Mutations in a minibinder against a glutaredoxin domain-containing protein

The target, a glutaredoxin domain-containing protein from Pentapetalae (possibly a single domain of it): MSHHDNHSVKYMDEVKRLGAEDPVVIFTKSSCCICHTIETLIRGFGANPTIYDLDQIQNGKEMESALKQLGRKPSVPSVFIGTELVGGSNEVMSLNVRGKLKQMLIEANAIWV

The starting design, a 72-residue minibinder: MRLHGGGPLNPEEKIELMKQLREYLIFMIKTFFEFMRKRAKGDEELQKKFAKDNEEMMRNIIADFMKDLMKQ

Predicted starting complex, target first:
């Protein structure tokens, strides 16, 4: 195990921990138009997502690398709902088209009906 | 109406999917222009980046809809 592998595991664990702390967590960048669209969609259901802007937090580049290692390409947006990494814009939009996004938010206690 | 996740769509389900696609594309266009005005006013290079990103996302969503619409 190289020294780089230890750093990668640390930040992958940190991303997962942050993603699990609230019903909806979104990792973003300040210049990410698609991130705005996803946030606006989720807020439109009545959810209050927790936003981590990788441009503005300490270790943002390491967390971005960790998201890529978790399979995210592009790294943002990366959306967690109910502790599960749902994915990015394509995955969230696909859930929404299929009518599954609202139910997932309900099950995560992100919105109330 | 909820869409069936794995099988062919009947005509009523196809109509509903097309309505959802239309609403979704309108939403994406609205949020794109909102973001453009707020974050890229006067910045032609950033405007081009946002337009390219939005086009790619719209293309991907249309492709996902077409998979469901073309199931027989």

The site lay mostly on helices and drew on two stretches of the target. One ran from the loop residues S30, S31 and C32 into a helix bearing C33, I34, H36, T37, T40 and L41. The other ran from S89 and N90 through M93 and S94 to V97 and R98. Together they offered a partly hydrophobic surface, broken up by polar side chains and carrying a positive charge at R98.

The starting binder met this surface with two helices. From helix 1, its F27, T31, F32, E34, F35 and R39 faced the first stretch, while Y24 reached target V97. From helix 2, its F50 and D53 also faced the first stretch, M57 spanned both, and N60, I61, D64 and F65 followed the second.

All structures here were computed, and every effect on binding is a judgment drawn from how a prediction rated the interface, with nothing measured. Each round made one mutation in the incumbent, the best design up to that point, and was judged against it.

Round 1 tried T31H in helix 1, which was predicted to weaken binding. Binder T31 had donated or accepted a hydrogen bond at target T37 and rested against both T37 and T40. With histidine there, the binder could not be placed reliably, so there were no new contacts to read. An imidazole ring may simply have been too large for a space that suited threonine.

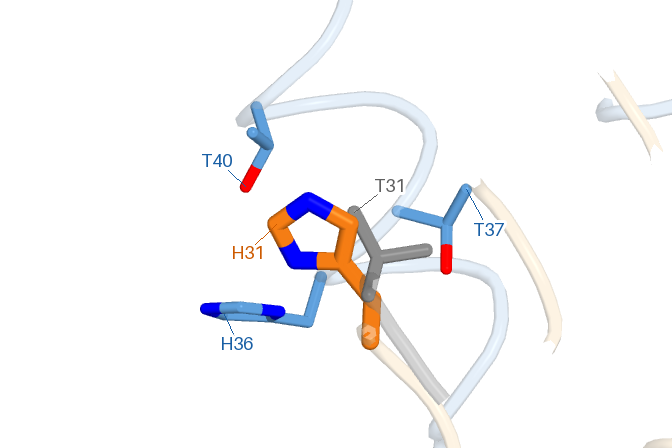
T31H is shown with the old side chain in gray, the new one in orange, and target H36, T37 and T40 in blue. Throughout, dashed lines are the polar contacts of just the one model drawn; some don't hold up in repeat predictions, and the text doesn't count them.

Round 2, R2P, left predicted binding about the same. In the binder's N-terminal loop, R2 had only grazed target R98, G99 and K100, and proline made no lasting contact. Such a light touch was probably worth little, and the starting design remained the incumbent.

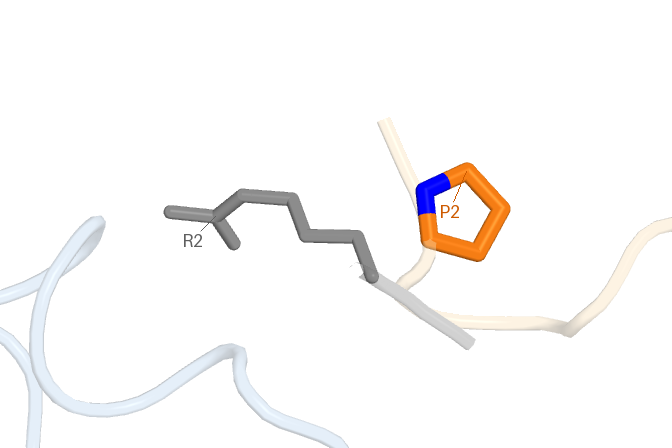
R2P is shown with the old binder laid onto the new pose and no target residue near enough to draw.

In round 3, F65M in helix 2 made no appreciable difference to predicted binding and was not kept. The phenylalanine had rested on target V97, whereas the more flexible methionine reached S94, V97 and R98. Elsewhere, binder Q20 gained contact with target V97 and binder M57 lost contact with target T37. The gains and the loss may have offset each other.

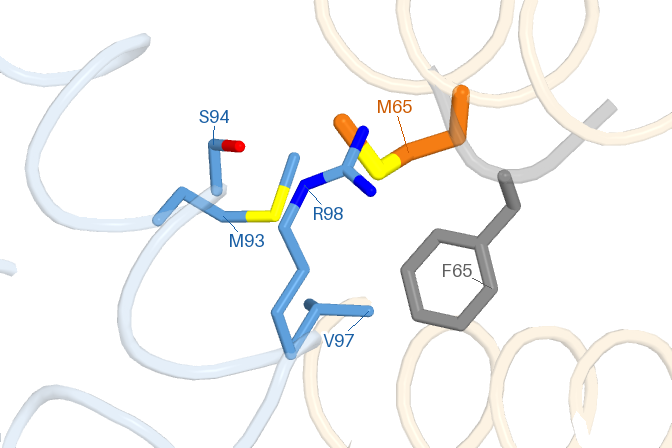
F65M is shown beside target M93, S94, V97 and R98.

Round 4 introduced M57F in helix 2, and it was predicted to strengthen binding. Methionine and phenylalanine touched the same target residues, I34, T37, S89 and M93, so the contacts alone did not explain the gain. A broad, rigid ring plausibly filled the space between the two stretches of the site more completely, with less flexibility to give up on binding. The M57F design became the incumbent.

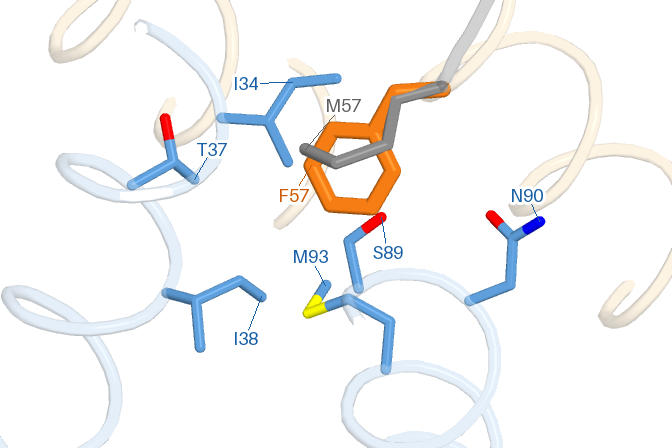
M57F is shown among target I34, T37, I38, S89, N90 and M93.

Round 5 applied R2P to this new incumbent, with essentially no change in predicted binding. Here binder R2 had lain against target R98, a contact that proline gave up. Binder Y24 picked up target N96 and binder M28 picked up target M93, but the exchange brought no net benefit, and R2 stayed.

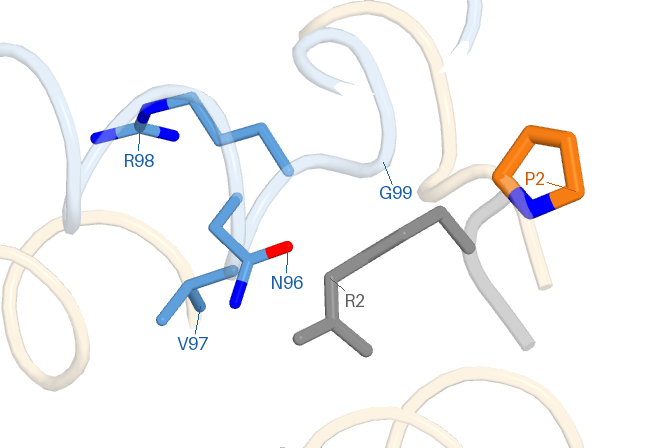
R2P is shown near target N96, V97, R98 and G99.

Round 6 put T31H into the M57F design, where it was predicted to weaken binding sharply. The threonine had again been hydrogen-bonded to target T37 and in contact with target T40, and again the histidine variant had no dependable bound arrangement. Histidine can form hydrogen bonds too, which suggested that size and geometry mattered here beyond polarity alone.

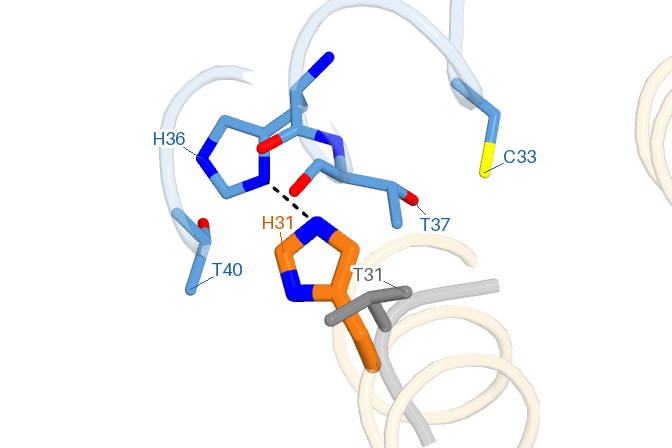
T31H is shown with target C33, H36, T37 and T40.

With N60H in round 7, predicted binding held level. On helix 2, binder N60 had only brushed target N90, and the larger histidine settled against it more fully, while binder M28 gained contact with target M93. Closer contact with this polar target residue apparently added little, and the mutation was dropped.

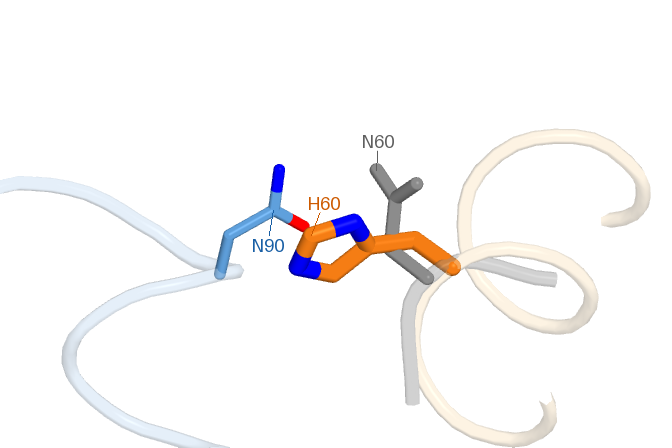
N60H is shown next to target N90.

Round 8 tested R2K, which was predicted to leave binding much as it was. Lysine preserved the positive charge in the binder's loop but did not hold the contact that arginine had made with target R98. As with proline, that contact seemed dispensable. The incumbent was unchanged.

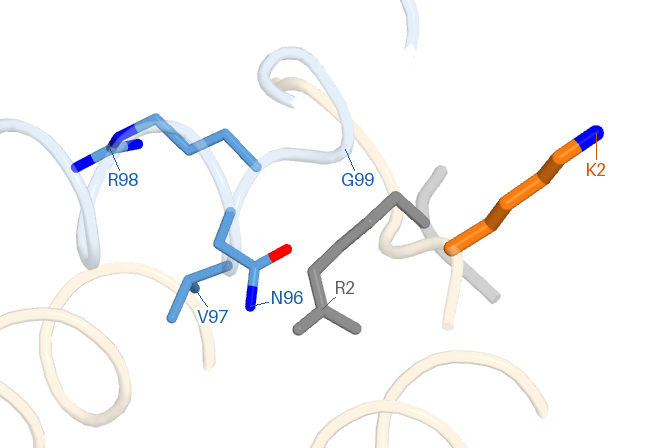
R2K is shown near target N96, V97, R98 and G99.

Round 9, T31L, was predicted to weaken binding greatly. Leucine has no hydroxyl to replace the threonine's hydrogen bond to target T37, and the variant could not be positioned on the target with any certainty. A larger polar residue and a larger nonpolar one had now both fared poorly, consistent with a tight spot against target T37 and T40 that suited a small hydrogen-bonding side chain.

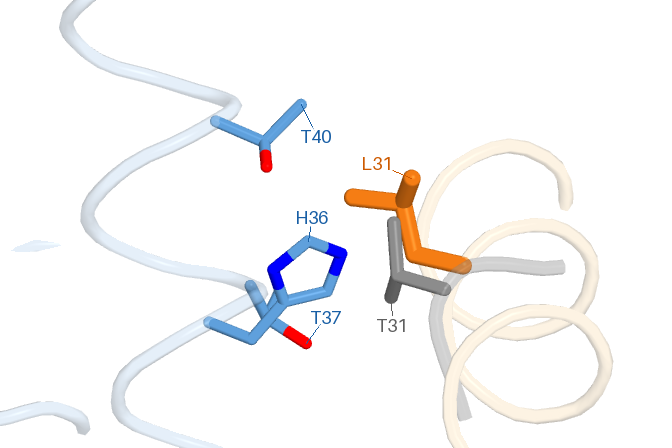
T31L is shown with target H36, T37 and T40.

In round 10, D53L in helix 2 brought a large predicted weakening of binding. Binder D53 had made only glancing contact with target I34. Leucine might seem a natural partner for an isoleucine, yet the variant yielded no trustworthy placement. So faint a contact did not explain so large a loss; the aspartate may have mattered through its charge or its effect on the binder's own structure.

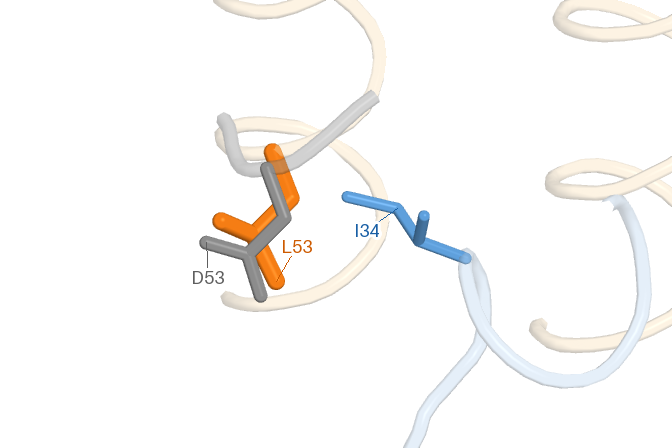
D53L is shown beside target I34, with the variant laid onto the earlier design's pose.

Round 11 made F27V in helix 1, and binding was predicted to be far weaker. The binder's phenylalanine had stretched across target T37, T40 and L41, while the valine variant had no well-defined position on the target. Valine is much shorter and less favorable in a helix, and it probably could not cover the same patch.

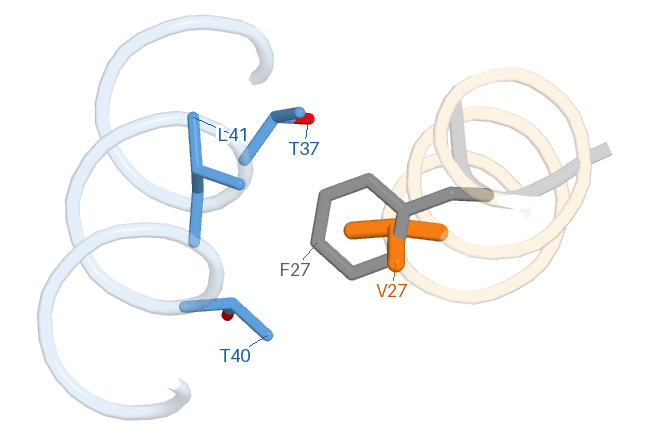
F27V is shown against target T37, T40 and L41.

Round 12 tried D53N, which was predicted to weaken binding. The aspartate's marginal contact with target I34 gave way to no consistent contact at all. Asparagine is close to aspartate in size and shape but is neutral, as leucine is. Both results at this position therefore pointed to a role for the negative charge, although no charged partner for it appeared on the target.

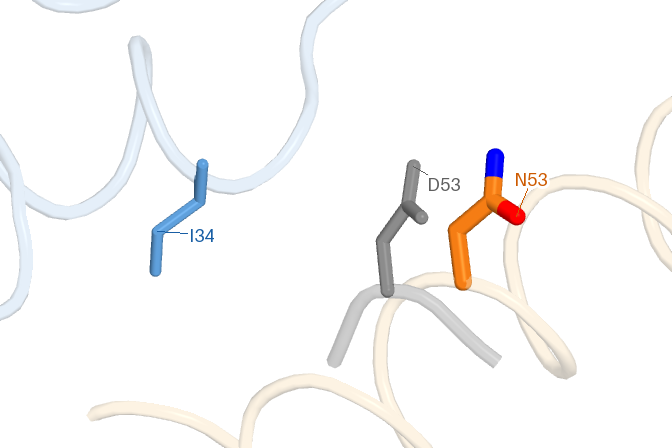
D53N is shown beside target I34.

For F32K in round 13, the prediction was a severe weakening of binding. In the incumbent, this helix 1 phenylalanine had only skimmed target T37, though it had rested on target C33 in the starting design. The lysine variant could not be placed convincingly. The ring's direct contact was too slight to account for this, and a charge here may have disturbed hydrophobic packing that held the binder's helices in position.

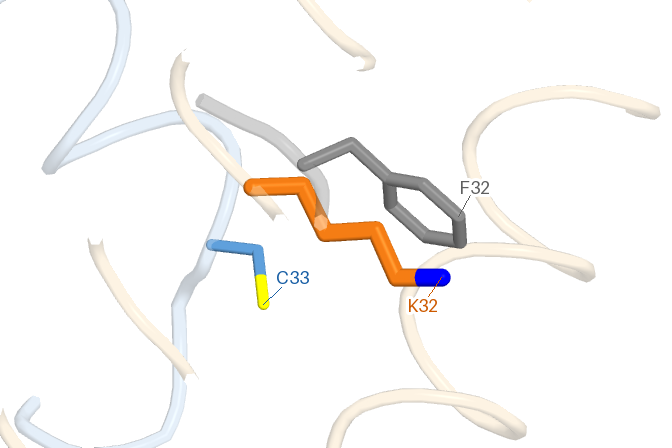
F32K is shown with target C33.

Round 14, H4E, was neutral for predicted binding. Neither histidine nor glutamate at this position in the binder's N-terminal loop stayed in touch with the target, so the added negative charge presumably had little to act on. The incumbent still carried M57F alone.

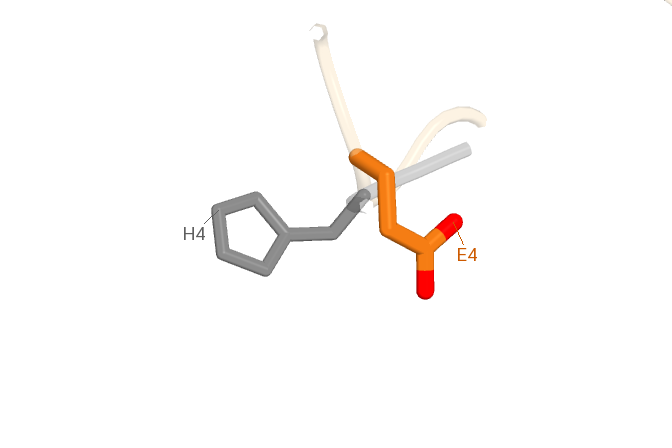
H4E is shown with the old binder laid onto the new pose and no target residue close enough to appear.

In round 15, F35L in helix 1 was predicted to weaken binding. The phenylalanine had covered target S31, C32, C33 and H36, of which leucine retained only C33 and H36. Binder T31 also lost its hydrogen bond to target T37 and its contact with target T40, and binder E34 lost its hydrogen bond to target H36. Binder L46 and K49 came into contact with target S31, evidently without making up the difference. The aromatic ring seemed both to cover the target loop and to keep the neighboring polar contacts aligned, and it was retained.

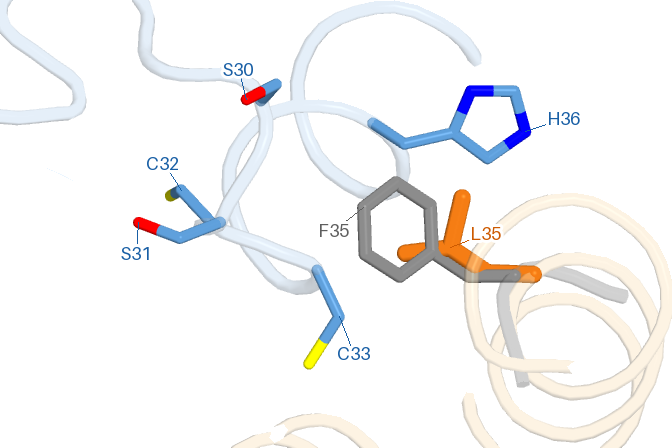
F35L is shown with target S30, S31, C32, C33 and H36.

Round 16 made F50A in helix 2, which was predicted to strengthen binding greatly. The phenylalanine had lain against target S31 and C33. Alanine kept only the C33 contact, binder L46 took up contact with target S31, and binder R39 lost its hydrogen bond to the backbone of target S30. A large gain despite lost contacts suggested that the bulky ring had crowded this end of the site, and that a methyl group let the helix sit more comfortably. Alanine's preference for helices may also have helped. The incumbent became M57F+F50A.

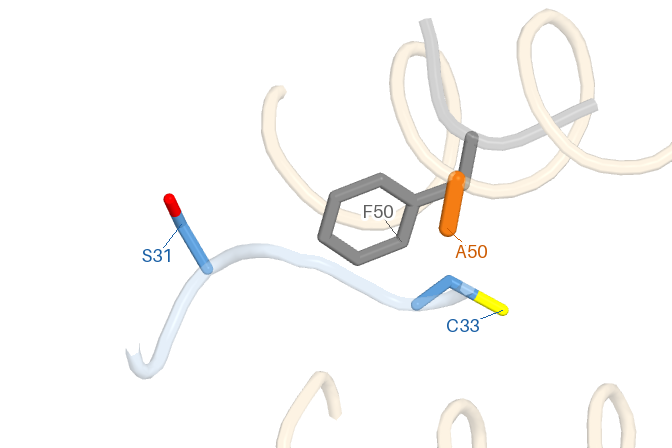
F50A is shown beside target S31 and C33.

Round 17 tested R39M in helix 1, and predicted binding hardly moved. Binder R39 had by then been in only fleeting contact with target S30, H36 and E39, while methionine leaned on target H36. Neither the arginine's charge nor the new nonpolar contact appeared to matter much, and the mutation was not carried forward.

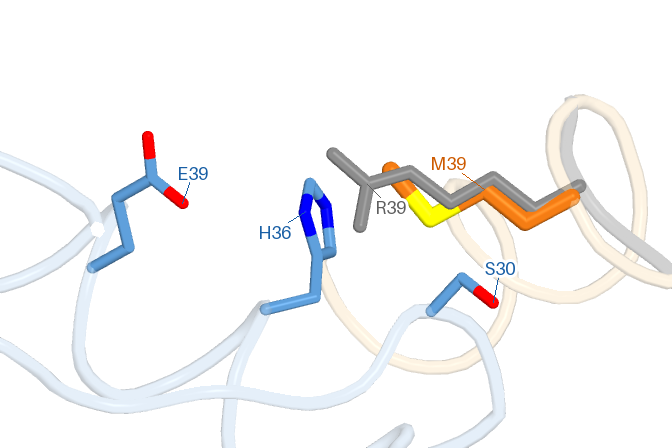
R39M is shown with target S30, H36 and E39.

In round 18, F65I in helix 2 was predicted to strengthen binding. Phenylalanine had touched target V97, and isoleucine touched both V97 and R98. Helix 1 gained contacts as well: binder Q20 with target V97, binder Y24 with target L41, and binder M28 with target M93. The compact, branched side chain may have let both helices settle onto the target. Methionine had also reached target R98 in round 3 without benefit, so shape was a likelier cause than that contact, although the two were tested in different backgrounds. F65I was kept.

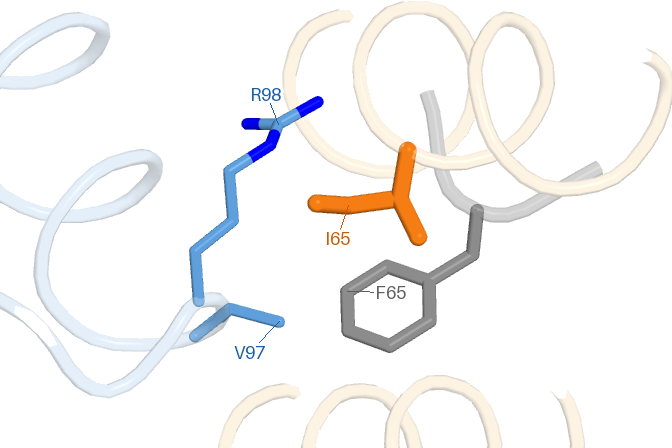
F65I is shown against target V97 and R98.

The best design of the series was F50A+M57F+F65I. It was predicted to bind far more strongly than the starting design, and its interface was modelled with confidence.

Its sequence: MRLHGGGPLNPEEKIELMKQLREYLIFMIKTFFEFMRKRAKGDEELQKKAAKDNEEFMRNIIADIMKDLMKQ

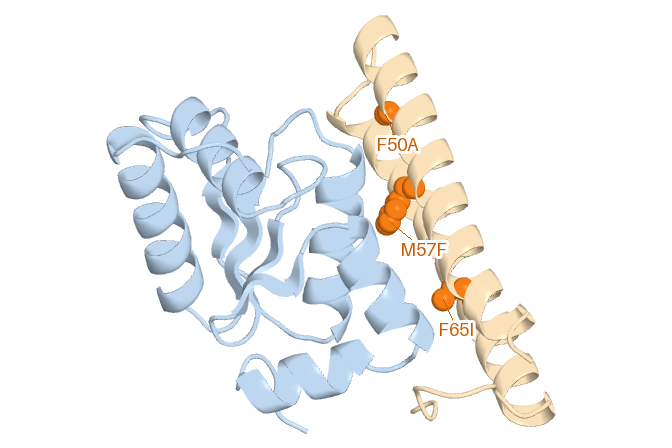
The whole final complex is shown with the target in pale blue, the binder in pale orange, and the side chains that differ from the start as orange spheres.

On binder helix 1, the predictions favored large aromatic residues around a small polar one: F27 over target T37, T40 and L41, F35 over target S31, C32, C33 and H36, and T31 between them, hydrogen-bonded to target T37. On helix 2, they favored a small residue at position 50 against target C33, an aromatic ring at 57 bridging target I34, T37, S89 and M93, and a branched aliphatic residue at 65 against target V97 and R98. The final model also had binder Y24 spanning target L41, M93, N96 and V97, binder E34 hydrogen-bonded to target H36, and binder D64 and D68 in salt bridges with target R98, though no round tested those positions.

The mutations tried at binder positions 2, 4, 39 and 60 made little difference. The predictions argued against larger side chains at 31, smaller aliphatic ones at 27 or 35, and a bulky ring at 50. They also favored keeping binder F32 hydrophobic and D53 acidic, however modest their contact with the target looked.